# Editing a minibinder against a calponin-homology domain

A phenylalanine ring, carried on a helix with acidic side chains nearby, marks the binding site on this target, a calponin-homology (CH) domain-containing protein from Hexacorallia.

Target sequence: MAFRPFHPSAADSKGKMASKWDKETARDICAWIQRATGESVPSDDPTSFAETLNDGQTLCKLANQIKPGAIKKINKMKMPFHKMENIGWFSDFLREYGVQAEYIFVTVDLYEKQNVPQVLIALKWLKIESEKKGVKL

Starting binder, 71 residues: QTYAEMLDYPLRATDEGRTSPRYQIEMYQWLARQLRESLASGAAKTRADRIEHRRAIREAERRIAAIRAAQ

Backbone model:
């Protein structure tokens, strides 16, 4: 039997993303986000996780709780570029705060749900780095 | 928001220090993809809309190339 190359579709990408979803880490990270920002993020499913974080507002608030003033403005409007700016500012914060490059995500990993597990990895290592620096949330 | 406004936004945001060339490129790539999907799906129903979509795609691609060349 010959193997066919696998061509991702929206449904196939979602299925692969769900099989990579570390629910234990997600529950820990979502609890951490809620403690820091007061905002509830679903942990059981990468799609709901990404949809809740999609506008980047919660992530920017988390950054400012970790390091006050880190992100000077958080866009509140629903235009796609405003959301992408928020996400990009958070990704820049990760780098500046000391999260290693291989753990950081690109904007479309979250905004287009192209690699939501990578977003979770970045948040895990942000938490680790913040704890190393003595941040208590 | 008009196509002209959408094409201008990433340049203005970068000039104002709100974003970087890397995210500027991501914005233009996203915009070009949305316009291509609109053409492919038939959501751009009028000939005028389709012409404007193709023009905006070409402009987004030119801007990506210019940003890369300036890096």
């Amino acid at each position: 039997m010959a193997f066919r190359p696998f061509h991702p579709s929206a449904a196939d990408s979602k299925g692969k993303m769900a099989s990579k979803w570390d629910k234990e880490t997600a529950r820990d990270i979502c609890a951490w986000i809620q403690r820091a920002t007061g905002e509830s993020v679903p942990s059981d499913d990468p799609t709901s996780f990404a949809e809740t974080l999609n506008d980047g507002q919660t992530l920017c608030k988390l950054a400012n709780q970790i390091k006050p003033g880190a992100i000077k403005k958080i866009n509140k409007m629903k235009m796609p570029f405003h959301k992408m700016e928020n996400i990009g500012w958070f990704s820049d914060f990760l780098r500046e705060y000391g999260v290693q490059a291989e753990y950081i995500f690109v904007t479309v990993d979250l905004y287009e749900k192209q690699n939501v597990p990578q977003v979770l990895i970045a948040l895990k290592w942000l938490k680790i780095e913040s704890e190393k620096k003595g941040v208590k949330l | 928001q008009t196509y002209a406004e959408m094409l201008d936004y990433p340049l203005r945001a970068t000039d104002e220090g709100r974003t970087s060339p890397r995210y500027q490129i991501e914005m233009y790539q996203w915009l070009a993809r949305q316009l291509r999907e609109s053409l492919a799906s038939g959501a751009a129903k009028t000939r005028a809309d389709r012409i404007e979509h193709r023009r905006a795609i070409r402009e987004a691609e030119r801007r990506i190339a210019a940003i890369r060349a300036a890096q």

Nothing here is measured in a lab: every structure and outcome is a computed prediction.

At the start, the binder's first two helices surround target Phe81, while its polar side chains reach target Glu85, Asp92, Thr107 and Glu112. Each mutant is an edit of the best design so far and is compared with it. Only improvements are carried forward.

## 1. Leucine 31 to aspartate

Does changing leucine 31 to aspartate affect binding? It seems to: predicted binding weakens greatly. Binder Leu31, on helix 2, only grazes target Phe81, yet the mutant cannot be placed reliably on the target. A charge beside that ring may be costly, or aspartate may destabilize the helix.

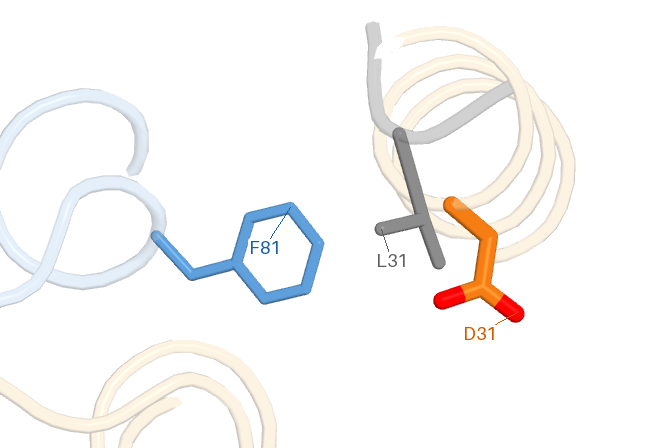
Leucine 31 to aspartate, overlaid on the earlier pose, with the old side chain gray, the new one orange and target Phe81 blue. Throughout, dashed lines are the polar contacts of just the one model drawn; some don't hold up in repeat predictions, and the text doesn't count them.

## 2. Methionine 6 to glutamate

Is the methionine 6 to glutamate mutant better, worse or the same? Worse, by prediction. Binder Met6, on helix 1, rests against target Phe81, whereas glutamate hardly reaches it. The binder shifts, losing its Gln1 contact with target Met79 and its Tyr23 hydrogen bond to target Gly88. Charge probably suits this nonpolar patch poorly.

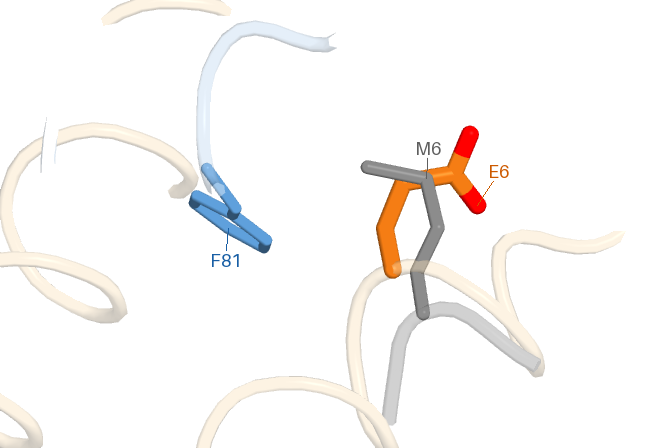
Methionine 6 to glutamate, with target Phe81.

## 3. Tyrosine 23 to asparagine

What's the likely effect of tyrosine 23 to asparagine? Likely a large gain in binding, and the edit is kept. Both side chains, on helix 2, lie against target Gly88 and hydrogen-bond to its backbone and to target Asp92. Asparagine does so with less bulk, which may let its neighbors settle closer: binder Thr19 and Ser20 now hydrogen-bond to target Glu85 and Asp92, respectively, although binder Arg18 loses its salt bridge to Glu85.

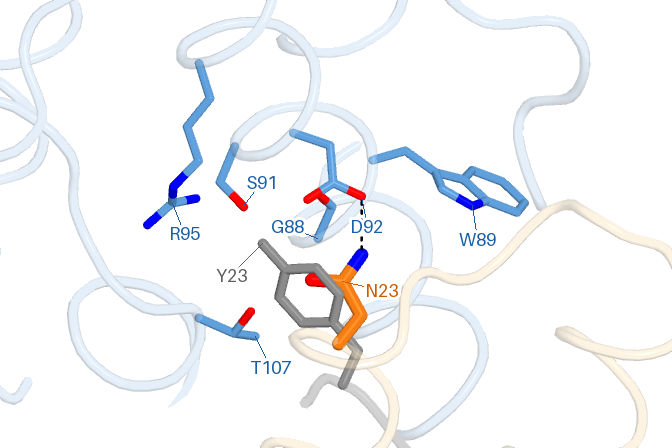
Tyrosine 23 to asparagine, with target residues including Gly88, Trp89 and Asp92.

## 4. Glutamine 34 to lysine

Does changing glutamine 34 to lysine affect binding? It seems to: modelled binding weakens. Binder Gln34, on helix 2, touches target Phe3 and hydrogen-bonds to the backbone of target Phe6. Lysine trades these for a salt bridge with target Glu112, apparently a poor exchange.

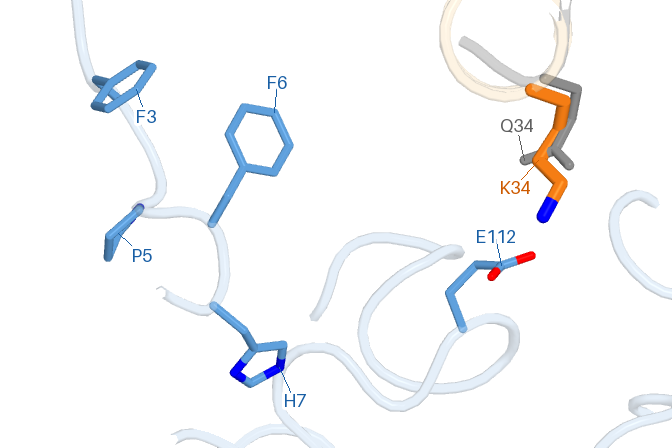
Glutamine 34 to lysine, with target residues including Phe3, Phe6 and Glu112.

## 5. Asparagine 23 to phenylalanine

Is the asparagine 23 to phenylalanine mutant better, worse or the same? Far worse, by prediction. The ring touches target Met84, Glu85, Gly88 and Thr107, but cannot make asparagine's hydrogen bonds to Gly88 and Asp92. Together with the tyrosine result, this suggests that the position needs to be both small and polar.

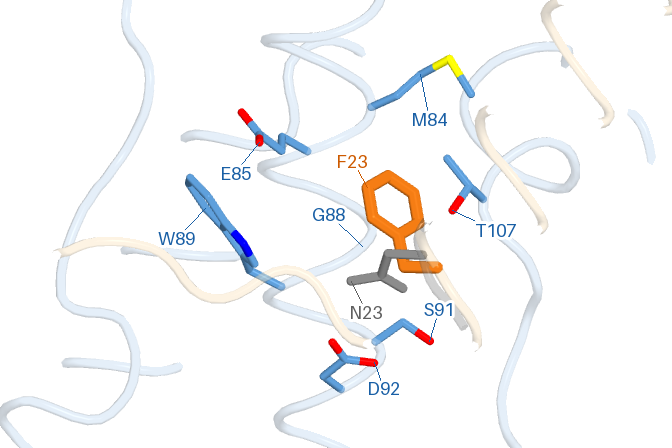
Asparagine 23 to phenylalanine, with target residues including Met84, Gly88 and Asp92.

## 6. Tyrosine 3 to histidine

What's the likely effect of tyrosine 3 to histidine? Likely no real change. Binder Tyr3, on helix 1, leans on target Phe3, while histidine finds no lasting partner. That aromatic contact may be dispensable, or new salt bridges from binder Arg12 and Arg33 may offset its loss.

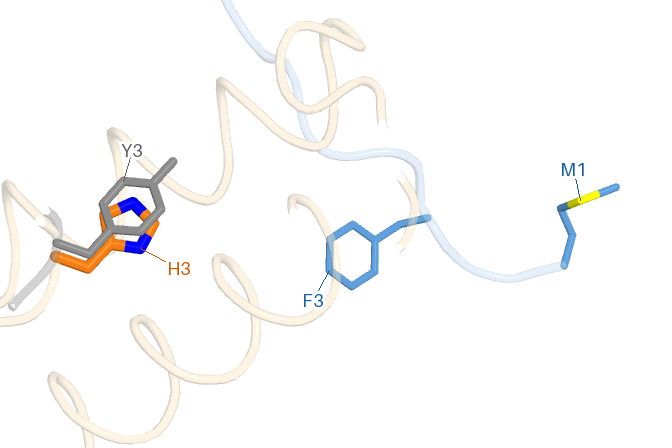
Tyrosine 3 to histidine, with target Met1 and Phe3.

## 7. Glutamate 26 to aspartate

Does changing glutamate 26 to aspartate affect binding? It seems to: predicted binding weakens. Binder Glu26, on helix 2, lies against target Val106 and hydrogen-bonds to both the backbone and side chain of target Thr107. Aspartate keeps the charge and the side-chain bond but loses the backbone bond and the Val106 contact, probably because it is one carbon shorter.

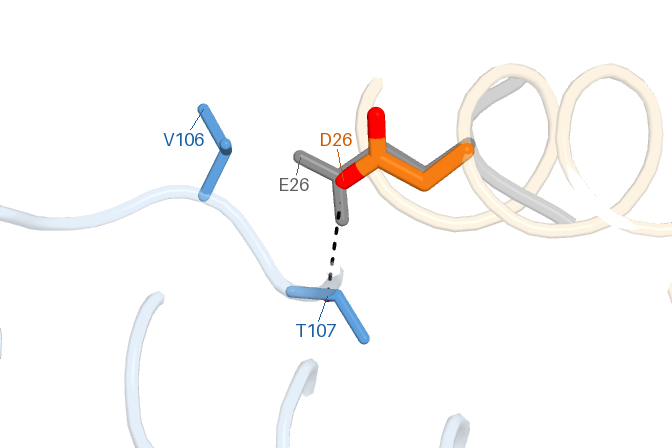
Glutamate 26 to aspartate, with target Val106 and Thr107.

## 8. Aspartate 49 to methionine

Is the aspartate 49 to methionine mutant better, worse or the same? About the same, by prediction. Neither side chain at this helix 3 position stays in touch with the target, so the added nonpolar surface seems to have nothing to engage.

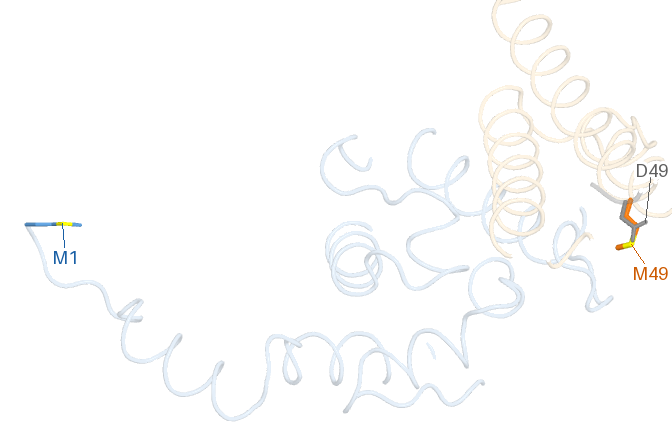
Aspartate 49 to methionine, with target Met1.

## 9. Glutamate 26 to glutamine

What's the likely effect of glutamate 26 to glutamine? Likely a large loss in binding. Glutamine lies along target Val106, Thr107 and Val108, but swaps glutamate's hydrogen bonds with Thr107 for a bond to the Val108 backbone. Binder Asn23 also redirects its hydrogen bonds from target Gly88 and Asp92 to Met84 and Thr107. Given the aspartate result, both charge and reach appear to matter.

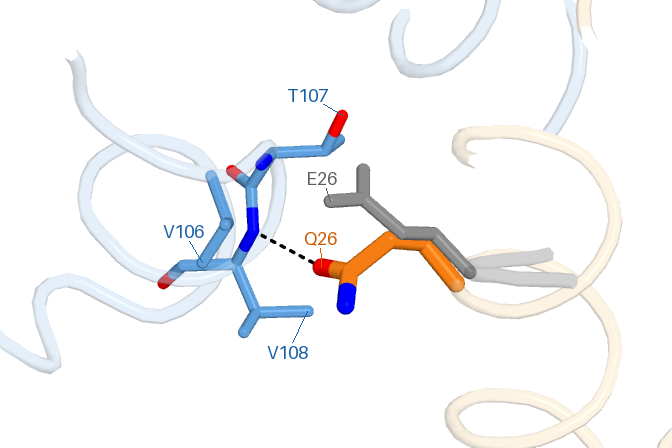
Glutamate 26 to glutamine, with target Val106, Thr107 and Val108.

## 10. Threonine 19 to asparagine

Does changing threonine 19 to asparagine affect binding? It seems to: predicted binding improves, and the edit is kept. In the loop before helix 2, asparagine preserves threonine's hydrogen bond to target Glu85 and also nestles against that residue. Binder Arg12 gains a salt bridge to Glu85, though it nears the like-charged target Lys73. Fuller engagement of Glu85 may explain the gain.

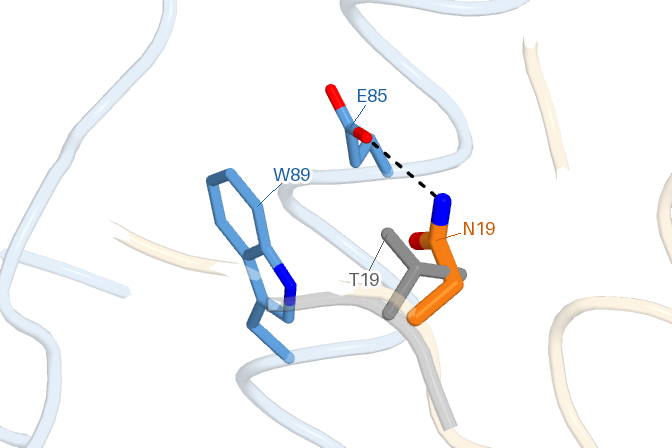
Threonine 19 to asparagine, with target Glu85 and Trp89.

## 11. Alanine 66 to glutamate

How does the alanine 66 to glutamate mutant compare with the best design so far? It is predicted to be about the same. This helix 3 position has no stable target contact before or after, which is probably why the charge is tolerated.

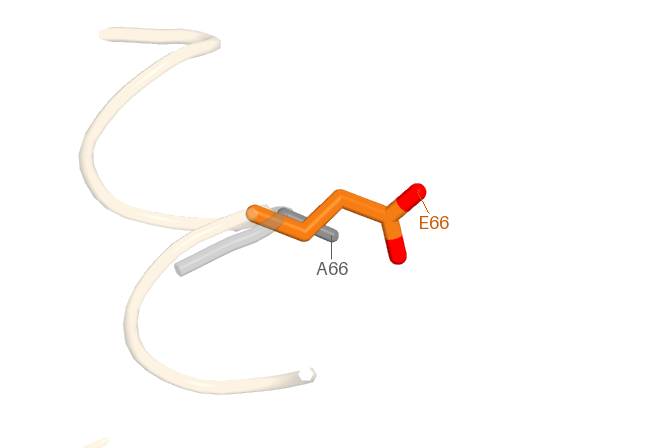
Alanine 66 to glutamate, with no target residue close enough to show.

## 12. Alanine 32 to leucine

What's the likely effect of alanine 32 to leucine? Likely no real change. Although the position lies on helix 2, neither side chain engages the target. The binder's N-terminal residues pick up contacts with target Met1, Phe3 and Met79, while its Arg18 backbone loses a hydrogen bond to target Trp89.

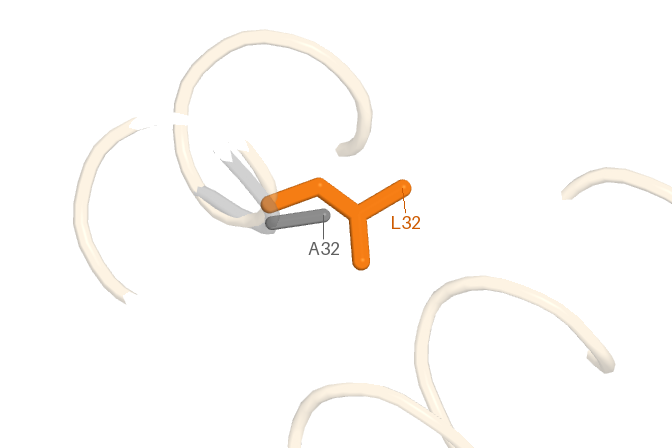
Alanine 32 to leucine, with the old binder overlaid on the new pose and no target residue nearby.

## 13. Leucine 31 to asparagine

Does changing leucine 31 to asparagine affect binding? It doesn't appear to, in the prediction. Like leucine, asparagine sits against target Phe81, and it adds a hydrogen bond to that residue's backbone. A neutral polar group thus seems acceptable, though the binder adopts a different pose, which complicates the comparison.

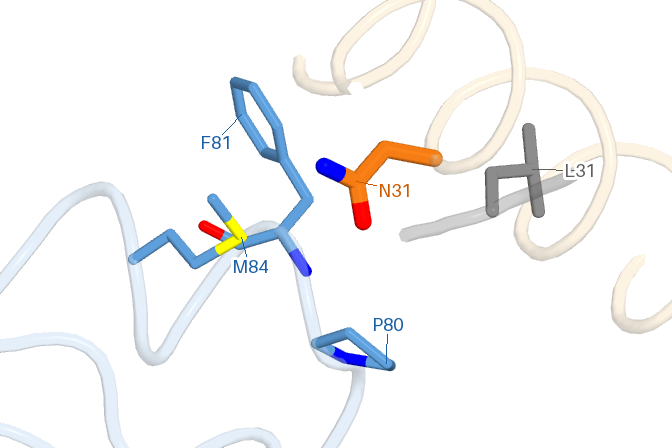
Leucine 31 to asparagine, with target Pro80, Phe81 and Met84.

## 14. Arginine 33 to glycine

Is the arginine 33 to glycine mutant better, worse or the same? Worse, by prediction. Binder Arg33 only brushes target Val108, and glycine makes no lasting contact, so the contacts explain little. Glycine's flexibility may loosen helix 2.

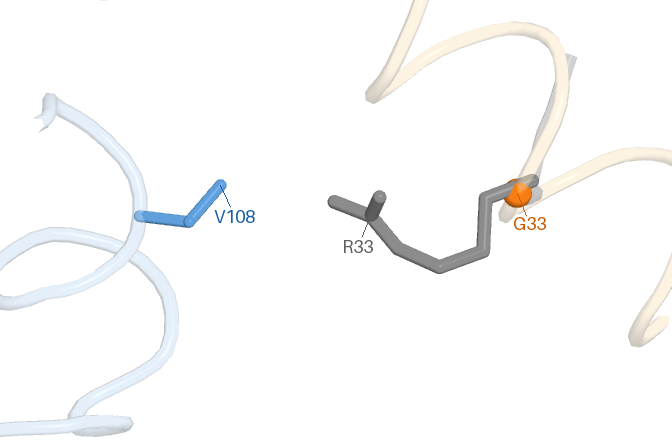
Arginine 33 to glycine, with target Val108.

## 15. Leucine 31 to aspartate

What's the likely effect of leucine 31 to aspartate, now that the binder carries Asn19 and Asn23? Likely a large loss in binding. Leucine rests on target Phe81, while the mutant again has no dependable placement. Since the similarly sized asparagine is tolerated, negative charge is the probable cause.

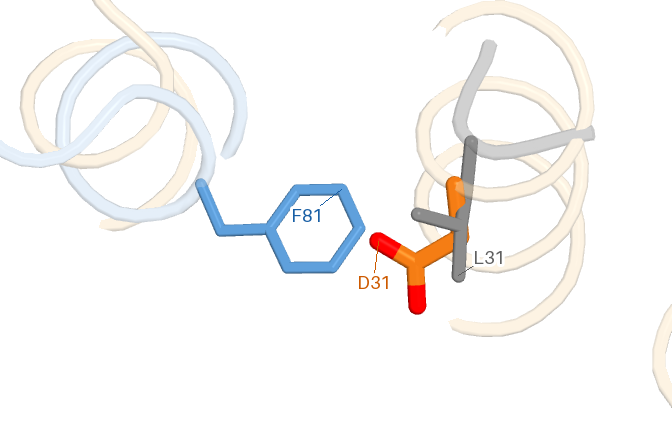
Leucine 31 to aspartate, overlaid on the earlier pose, with target Phe81.

## 16. Alanine 56 to methionine

Does changing alanine 56 to methionine affect binding? It doesn't appear to, as modelled. Neither residue at this helix 3 position holds a target contact. The hydrogen bond from binder Arg18's backbone to target Trp89 disappears at no evident cost.

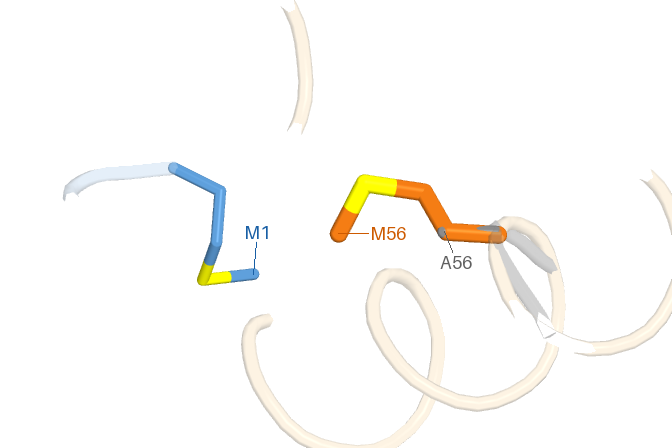
Alanine 56 to methionine, with target Met1 and the old binder overlaid on the new pose.

## 17. Methionine 6 to phenylalanine

Is the methionine 6 to phenylalanine mutant better, worse or the same? About the same, by prediction. Binder Met6 by now only skims target Phe81, and the new ring settles on target Met79 instead. The position seems to accept another nonpolar group more readily than it does glutamate.

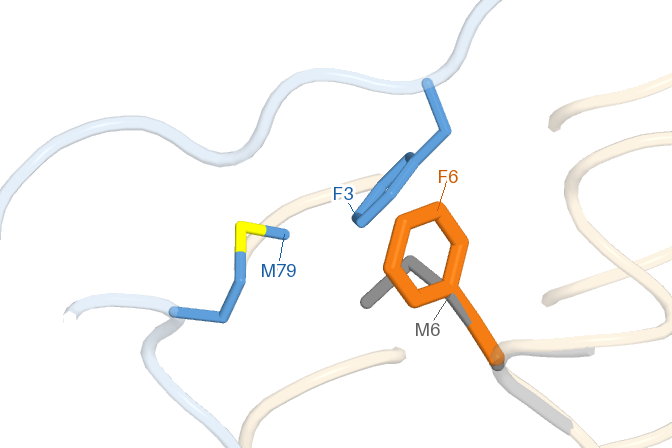
Methionine 6 to phenylalanine, with target Phe3 and Met79 and the old binder overlaid on the new pose.

## 18. Tryptophan 30 to isoleucine

What's the likely effect of tryptophan 30 to isoleucine? Likely a large loss in binding. Binder Trp30, on helix 2, fits among target Pro80, Phe81, Met84, Tyr111 and Glu112, and hydrogen-bonds to Glu112. Isoleucine touches target Met84, Thr107 and Val108 instead. It probably falls short because it offers neither the broad ring nor its hydrogen-bond donor.

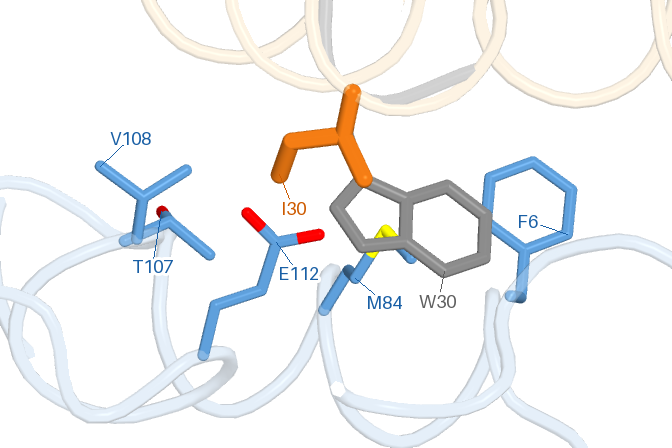
Tryptophan 30 to isoleucine, with target residues including Met84, Val108 and Glu112 and the old binder overlaid on the new pose.

## The overall best design

The best design carries tyrosine 23 to asparagine and threonine 19 to asparagine. It is predicted to bind far better than the starting binder, and its interface is modelled with confidence.

Final sequence: QTYAEMLDYPLRATDEGRNSPRNQIEMYQWLARQLRESLASGAAKTRADRIEHRRAIREAERRIAAIRAAQ

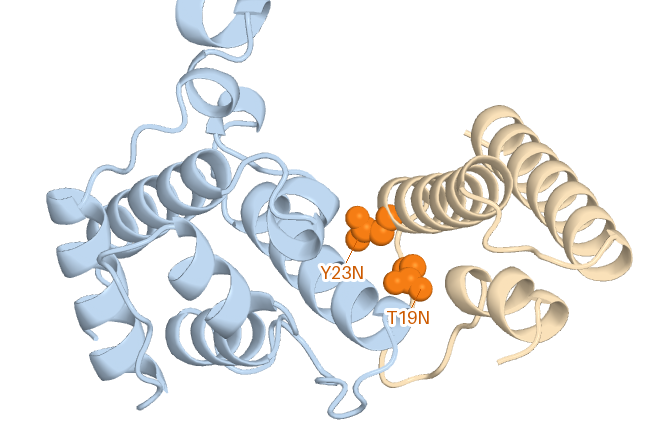
The final complex, with the target pale blue, the binder pale orange and the side chains that differ from the start as orange spheres.

## What this target wants from a binder

The predictions favor an uncharged, largely nonpolar surround for target Phe81, supplied by binder Tyr9, Pro10, Met27, Trp30 and Leu31. Position 30 does best with tryptophan's large ring, which also hydrogen-bonds to target Glu112.

Beside that patch, they favor closely fitted polar groups: a compact asparagine at binder position 23 for target Gly88 and Asp92, an asparagine at 19 for target Glu85, and a glutamate at 26, with both its length and its charge, for target Thr107.

In the binder, they argue against negative charge at 6 or 31, aromatic bulk at 23, glycine at 33 and lysine in place of Gln34. Edits away from the interface, at 32, 49, 56 and 66, make little predicted difference.